# Minibinder variants against an AraC effector-binding domain-containing protein

Target, an AraC effector-binding domain-containing protein: MEYQIEVREIEPVRVVFMKYRGIVAKANKVFPNVFKSVRGKTNGAPFFSYQSMNPKTGFGELELCVPTEEIPAGNGIEVKEMPRIKAICVTHRGSYETIELAYAAIDEYAAVHELRLAAPFREVFIKGPGMIFKGNPAQYITEIQFPIMEG

Starting binder: GRMTIAEALIDLYAEYGEASFEDRFDLEIILRGNLTDEQKEELREFLLDFYGLEVSEEELEEFLEELEENRPEFLERVQEAVREFRRGRNQ

The predicted pose of the binder on its target:
Amino acid sequence: MEYQIEVREIEPVRVVFMKYRGIVAKANKVFPNVFKSVRGKTNGAPFFSYQSMNPKTGFGELELCVPTEEIPAGNGIEVKEMPRIKAICVTHRGSYETIELAYAAIDEYAAVHELRLAAPFREVFIKGPGMIFKGNPAQYITEIQFPIMEG
Amino acid sequence: GRMTIAEALIDLYAEYGEASFEDRFDLEIILRGNLTDEQKEELREFLLDFYGLEVSEEELEEFLEELEENRPEFLERVQEAVREFRRGRNQ
């Protein structure tokens, strides 16, 4: 798979979010609760912001984010403005099972260009499963936004 | 009473349809009919997880049959719920 790689400034965005600490693959069971807390319009694709993730265990600390100007209701639901970041951006097309290829491309790009990767990084679900139906994973579109540190 | 399948789907579409474009897509799949066994299980699982509504396979099949026979009436209920939701937000 060949990736188009951009280094891009990502504008601040207001999000409604829930903190999640657990097996990342199970976050989809919790993520609907963030949507449930928001009545009305979203301002973009939902995303996970990864504070940390152990690739051996799949255990992670992340924020399950929905961009919106709406006021949330519900326990454990918070609001904040995500910061402006400069990030290596890669769009992954296909199942989440192959998403490591996109991360490998980011690592290679950073090494070649002597860029230092930082956390938190984001997975933006441009096209993913619906709230009810998974759909076709081959048609999923995920943008990875991996911040870089200034030298 | 217990929330019905129809009430859950109408609530989902009316209150969360603008929050997620995929919810309109999901409703269109349900209305088109001929759900696969996997899609039926996904729907049953969603109703349990999101609404706490335990639905048997037989109950779902009955709902889907009724929906197919009464599609225009169901759509009108959805549209009325959307109008009610919008009126409440303007208060």
């Amino acid at each position: 798979m060949e990736y188009q790689i951009e280094v891009r400034e990502i504008e601040p965005v207001r999000v409604v979010f829930m903190k999640y600490r657990g097996i990342v693959a199970k976050a989809n069971k919790v993520f609907p609760n963030v949507f449930k807390s928001v009545r009305g319009k979203t301002n973009g694709a939902p995303f996970f912001s990864y504070q940390s993730m152990n690739p051996k265990t799949g255990f992670g600390e992340l924020e399950l984010c929905v961009p919106t100007e709406e006021i949330p209701a519900g326990n454990g639901i918070e609001v904040k403005e995500m910061p402006r970041i400069k990030a290596i951006c890669v769009t992954h097309r296909g199942s989440y099972e192959t998403i490591e290829l996109a991360y490998a491309a980011i690592d290679e790009y950073a090494a070649v260009h002597e860029l230092r990767l930082a956390a938190p990084f984001r997975e933006v679900f441009i096209k993913g499963p619906g709230m009810i139906f998974k759909g076709n994973p081959a048609q999923y579109i995920t943008e990875i936004q991996f911040p870089i540190m200034e030298g | 009473g217990r929330m019905t399948i129809a009430e859950a789907l109408i609530d989902l579409y009316a209150e969360y349809g603008e929050a997620s474009f995929e919810d309109r897509f999901d409703l269109e799949i349900i209305l088109r009919g001929n759900l696969t066994d996997e899609q039926k299980e996904e729907l049953r699982e969603f109703l349990l997880d999101f609404y706490g509504l335990e639905v048997s396979e037989e109950e779902l099949e009955e709902f889907l049959e009724e929906l197919e026979e009464n599609r225009p009436e169901f759509l009108e209920r959805v549209q009325e719920a959307v109008r009610e939701f919008r009126r409440g937000r303007n208060q």

All structures and changes in binding described here are computed predictions, not measurements.

## Around binder helix 2

Round 1 tests S20Y, and the variant's predicted affinity is about the same as that of the starting design, which remains the running best. Ser20, in a binder loop, has no stable target contact, and tyrosine only grazes target Phe35, Pro46, Phe125, Ile126 and Pro129.

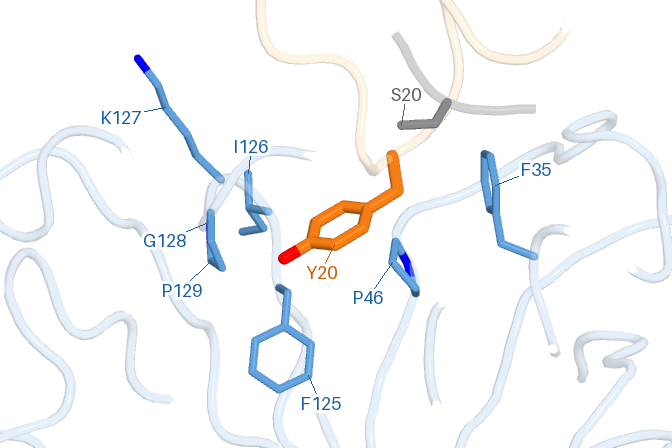
S20Y near target Phe35, Pro46 and Phe125 to Pro129, with the old side chain gray, the new one orange and target residues blue. In every panel, a dashed line is a polar contact in that particular model; the text follows the consensus of the predictions, so the two can differ.

In round 2, D23T, E84R and F85R together are predicted to roughly preserve affinity, and are not kept. Binder position 23 still skims target Met131. On helix 4, position 84 stays out of contact, while Arg85 only brushes target Arg39, against which Phe85 rests.

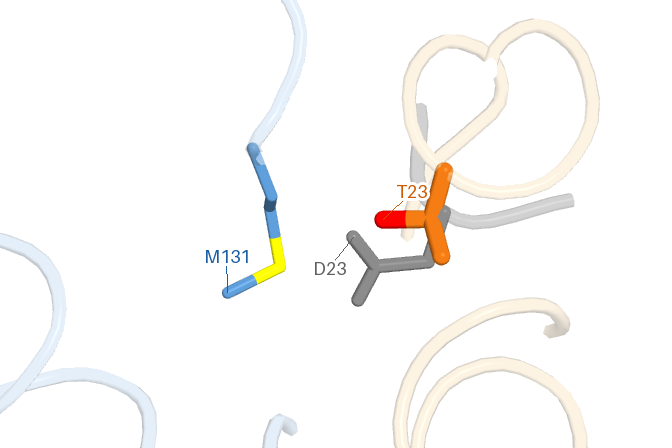
D23T beside target Met131.

The E22Q variant of round 3 is modelled as a binder about equivalent to the running best, and is set aside. Glu22 grazes target Gly130, and glutamine's contacts with target Lys127 to Gly130 are similarly faint, suggesting that the charge contributes little in this background.

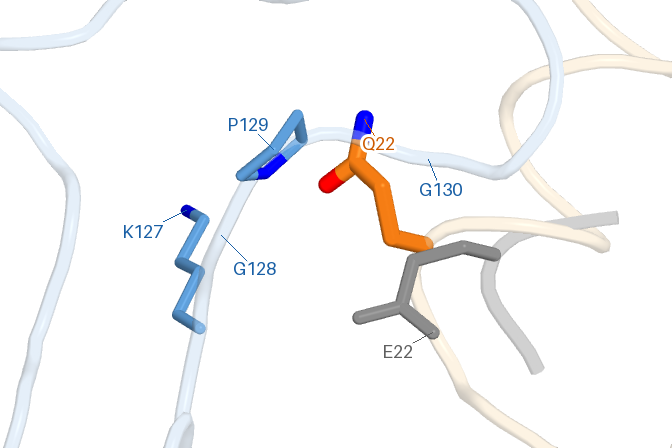
E22Q beside target Lys127 to Gly130.

## Around target Met131 to Phe133 and Lys29

In round 4, the binder bearing L9D, L35A and Q39K is expected to stick far worse than the running best, and is dropped. Originally, Leu9 and Leu35 lightly touch target Ile132 and Phe133, respectively, and Gln39 lies against that Phe133. The variant cannot be placed reliably. New charges near this nonpolar patch may be costly, but no mutation is isolated.

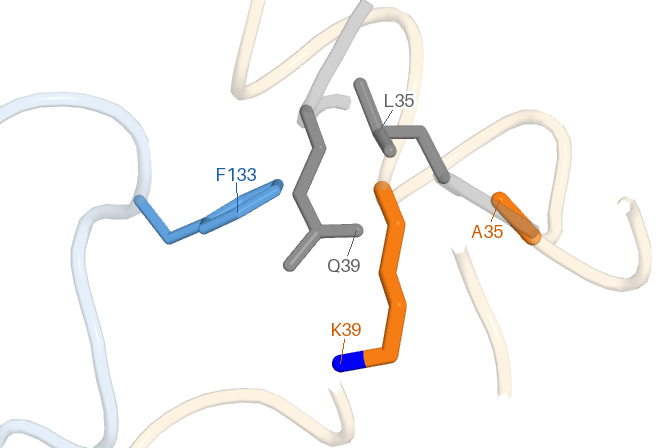
Q39K and L35A beside target Phe133.

Round 5, D49Y, gives a far worse predicted binder, so Asp49 stays. This helix 3 residue forms a salt bridge with target Lys29, which neutral tyrosine cannot reproduce. The variant has no dependable bound structure, leaving lost charge and added bulk both possible causes.

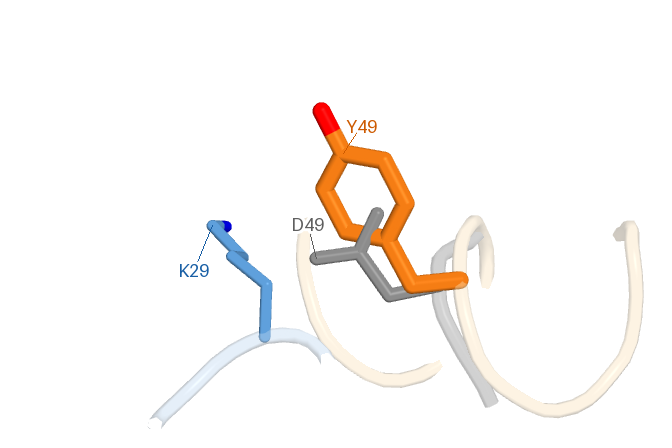
D49Y near target Lys29, with the variant laid onto the earlier design's pose.

With L43F in round 6, computed binding comes out far weaker than for the running best, which is retained. Leu43, on helix 3, sits against target Ile132, whereas the variant's position on the target is uncertain. A rigid ring may be too large for this space.

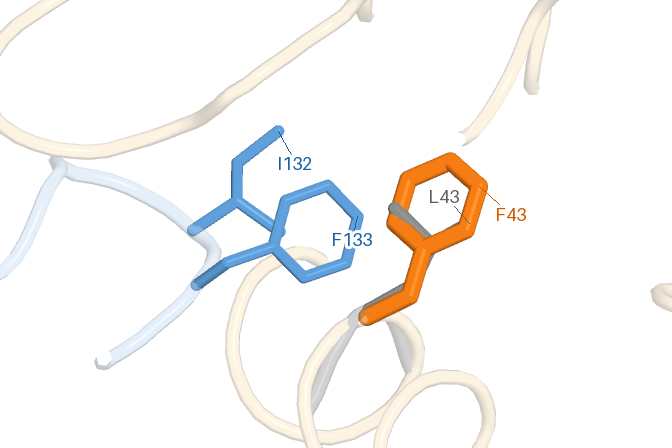
L43F near target Ile132 and Phe133, with the variant laid onto the earlier design's pose.

Round 7 tests L12F, and predicted affinity is higher than that of the running best. Both side chains at this helix 1 position contact target Met131 and Ile132. The partners being unchanged, the larger ring plausibly fills the space against them more completely. L12F is carried forward.

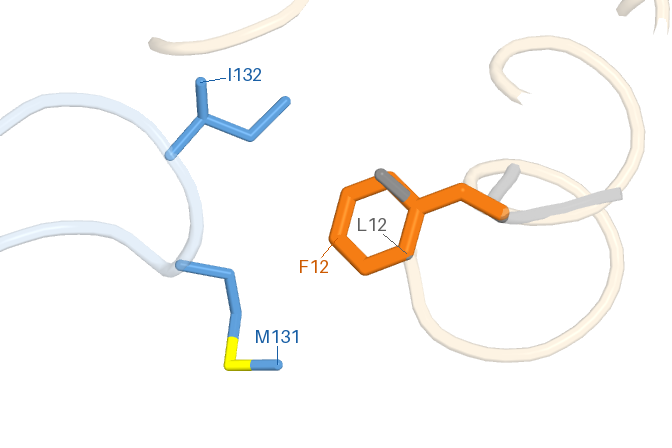
L12F beside target Met131 and Ile132.

In round 8, I30H, L43I and E45K are predicted to reduce affinity, and are discarded. His30 keeps the contact with target Phe133, as does Ile43, which however loses target Ile132. Lys45 gives up the salt bridge to target Lys29. Binder Asp26 also loses its hydrogen bonds to the target backbone at Met131 and Ile132. Any of these losses could contribute.

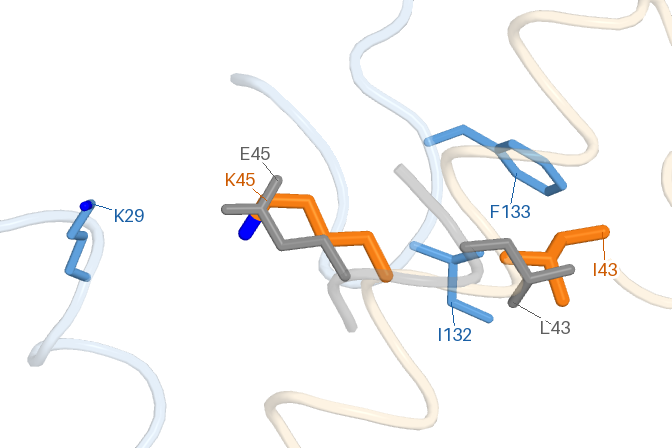
L43I and E45K with target Lys29, Ile132 and Phe133.

## Binder helices 1 to 3 and the target loop

The Y13F, F21E and F25E variant of round 9 is modelled as a stronger binder and becomes the running best. Phe13 settles against target Ile132, which Tyr13 only grazes. On helix 2, Phe21 has no stable contact and Phe25 meets target Phe133; both glutamates instead lightly touch target Lys127. Binder Glu22 gains contact with target Gly128 and Pro129, while Glu45 loses its bridge to target Lys29. Closer nonpolar contact and complementary charge may both help, but their shares are unresolved.

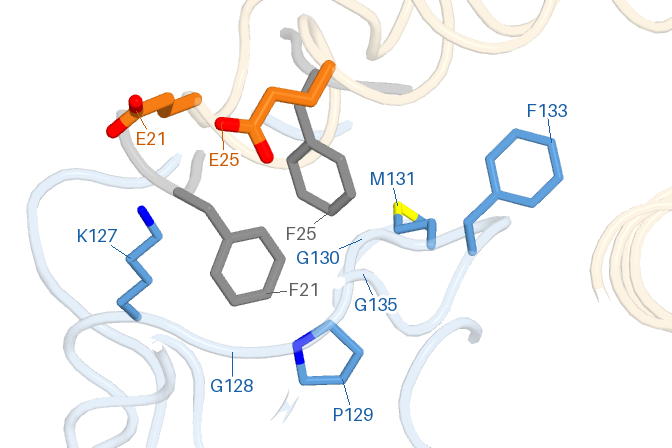
F25E and F21E with target Lys127 to Met131, Phe133 and Gly135.

In round 10, the binder bearing F50R is expected to hold the target far less well, so Phe50 stays. From helix 3, it contacts target Pro32, Lys36 and Met131, and its backbone hydrogen-bonds to that lysine. Arginine merely brushes Lys36 and Met131, and salt bridges to target Arg39 and Lys134 disappear elsewhere. A cation probably suits this nonpolar, lysine-flanked site poorly.

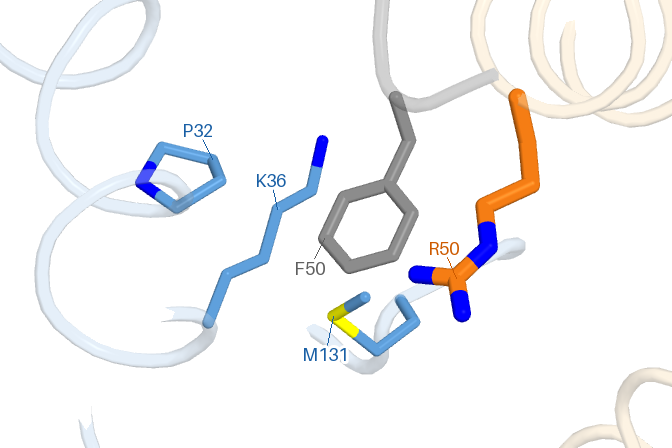
F50R beside target Pro32, Lys36 and Met131.

Round 11, E42P, brings essentially no change in predicted binding and is not adopted. Glu42 lies against target Phe133 and Lys134, while proline only skims target Ile132 and Phe133. Proline usually strains helices, and the thinner contacts do not explain its tolerance in helix 3.

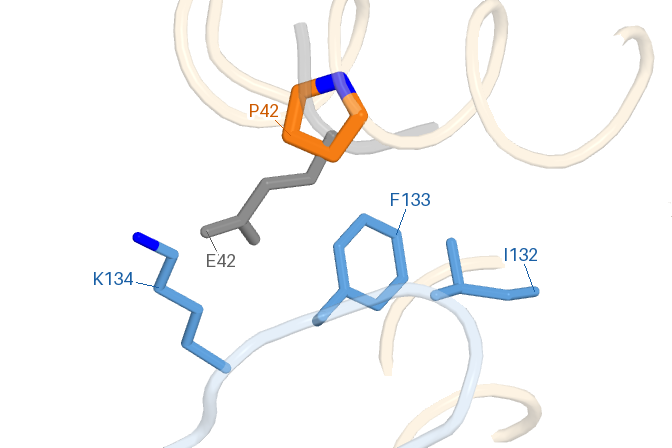
E42P beside target Ile132, Phe133 and Lys134.

With F46R in round 12, computed binding comes out weaker, and the running best stands. Arginine retains this helix 3 position's contacts with target Met131 and Ile132 and adds a hydrogen bond to the Met131 backbone. However, binder Glu22 and Asp26 lose bonds to the target backbone at Gly128 and Phe133, respectively. Placing a charge among nonpolar groups may also cost more than the new bond returns.

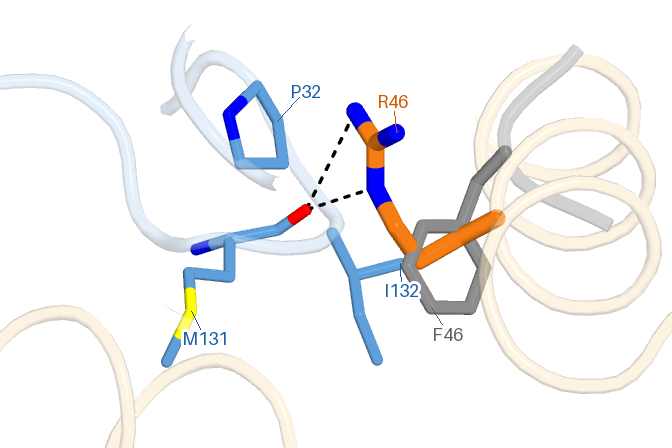
F46R with target Pro32, Met131 and Ile132.

## Target Arg39 and the Gly128 to Phe133 stretch

Round 13 combines E15K, L67D and F85R, and predicted affinity is about that of the running best; none is kept. The Glu15 salt bridge and Phe85 contact with target Arg39 both fade to light touches, and binder position 67 remains out of contact. The interactions with Arg39 therefore appear dispensable.

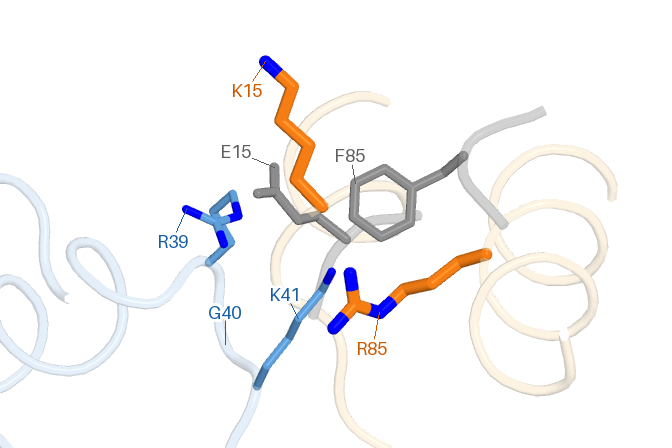
F85R and E15K near target Arg39, Gly40 and Lys41, with the old binder laid onto the new pose.

In round 14, D26Y is predicted to reduce affinity and is rejected. Asp26, on helix 2, hydrogen-bonds to the target backbone at Met131, Ile132 and Phe133. Tyrosine leans on target Gly130 and Phe133 without those bonds, and binder Glu22 loses its hold on target Gly128 and Pro129. A compact carboxylate probably suits the loop's backbone amides better.

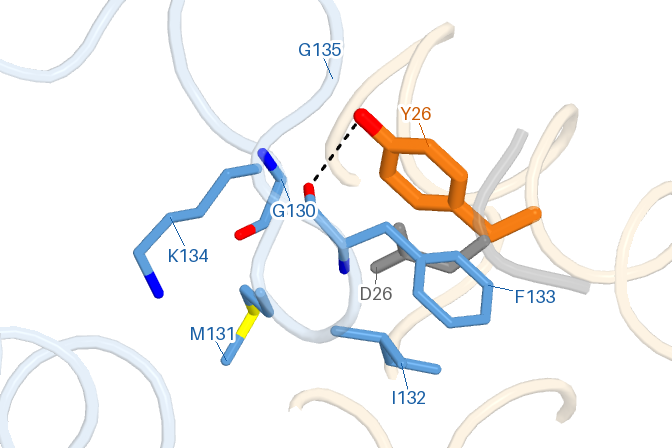
D26Y beside target Gly130 to Gly135.

The E15Y variant of round 15 is modelled as a roughly equivalent binder and is not retained. On helix 1, the salt bridge to target Arg39 gives way to packing against that residue and a hydrogen bond between the binder backbone and that of target Gly40, apparently an even exchange.

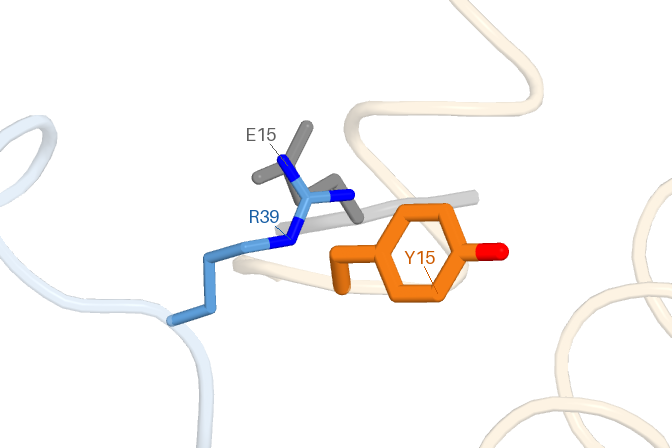
E15Y beside target Arg39.

In round 16, the binder bearing F46L is expected to stick worse than the running best, so Phe46 stays. Leucine keeps target Ile132 but loses Met131, and binder Glu22 again loses its bond to target Gly128. Together with F46R, this suggests that the site favors a broad aromatic surface over hydrophobicity or length alone.

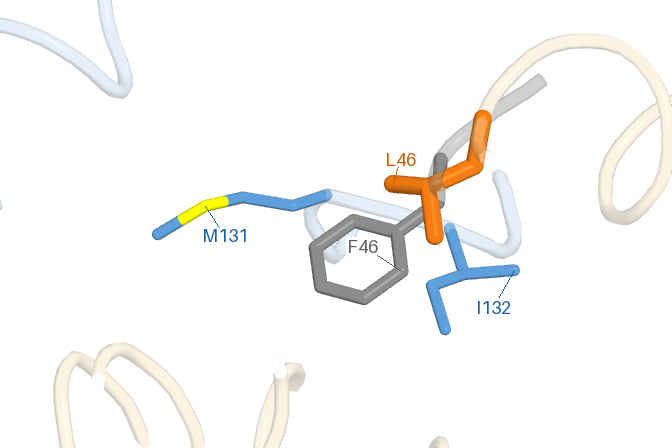
F46L beside target Met131 and Ile132.

## The binder loop between helices 1 and 2

Round 17, S20Y on the current background, gives a better predicted binder and is carried forward. Where serine has no stable contact, tyrosine nestles against target Phe35, Thr42 and Pro46, hydrogen-bonding to Thr42 and the Gly44 backbone. Binder Tyr16 and Ala19 also gain contact with target Phe35. Since the same mutation is neutral in round 1, the intervening mutations may position the loop so that the ring can engage.

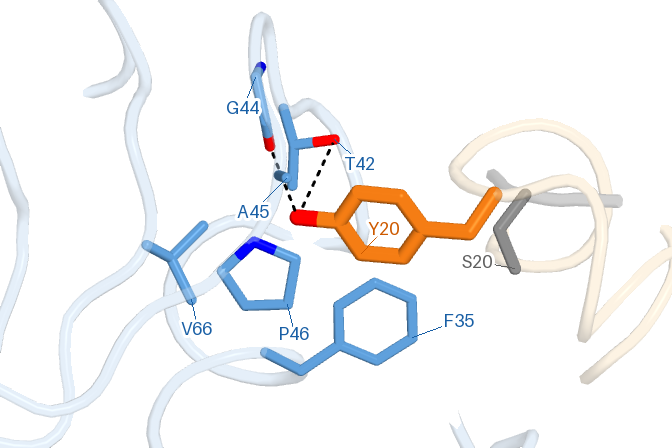
S20Y with target Phe35, Thr42, Gly44, Ala45, Pro46 and Val66.

With E15Y, Y20I and E42Q in round 18, computed binding comes out weaker, and the running best is unchanged. Tyr15 still contacts target Arg39 and adds a backbone bond to target Gly40, while Gln42 preserves the interactions with target Phe133 and Lys134. Ile20 loses all the tyrosine's contacts. That loss is the likeliest cause, although it is not tested alone.

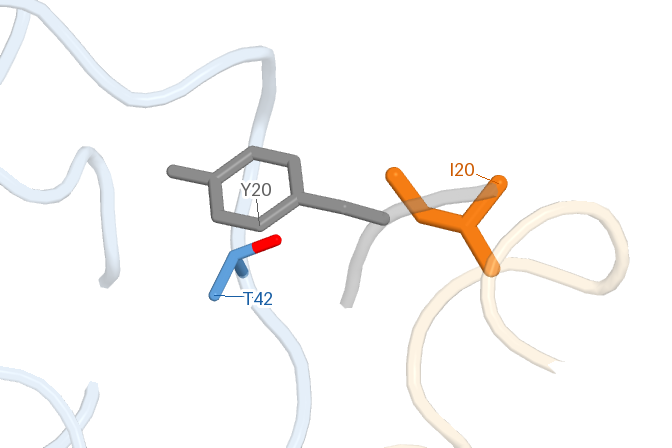
Y20I near target Thr42, with the old binder laid onto the new pose.

## The interface as a whole

The best design is the round 17 variant, which carries L12F, Y13F, S20Y, F21E and F25E and is predicted to bind far better than the start.

Its sequence: GRMTIAEALIDFFAEYGEAYEEDREDLEIILRGNLTDEQKEELREFLLDFYGLEVSEEELEEFLEELEENRPEFLERVQEAVREFRRGRNQ

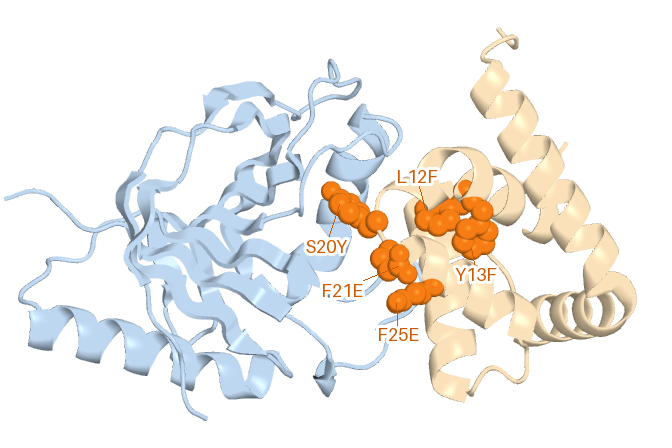
The whole final complex, with the target pale blue, the binder pale orange and side chains that differ from the start as orange spheres.

The predictions favor a binder that surrounds target Met131, Ile132 and Phe133 with closely fitted nonpolar side chains, notably phenylalanine at 12 and 46 and leucine at 43, while Asp26 bonds to the loop's backbone. They also favor Phe50 against target Pro32 and Lys36, Asp49 opposite target Lys29, and Tyr20 where it can reach target Phe35, Thr42 and Pro46. Binder Phe13, Glu21 and Glu25 are supported only as a group, with Glu25 forming a salt bridge to target Lys127 in the final model.

Binder positions 15, 42 and 85 tolerate the replacements tried. The changes to avoid, according to the predictions, are arginine at 46 or 50, a smaller aliphatic side chain at 46, an aromatic ring at 26, 43 or 49 and, less certainly, new charges at 9 and 39 beside the target's nonpolar loop.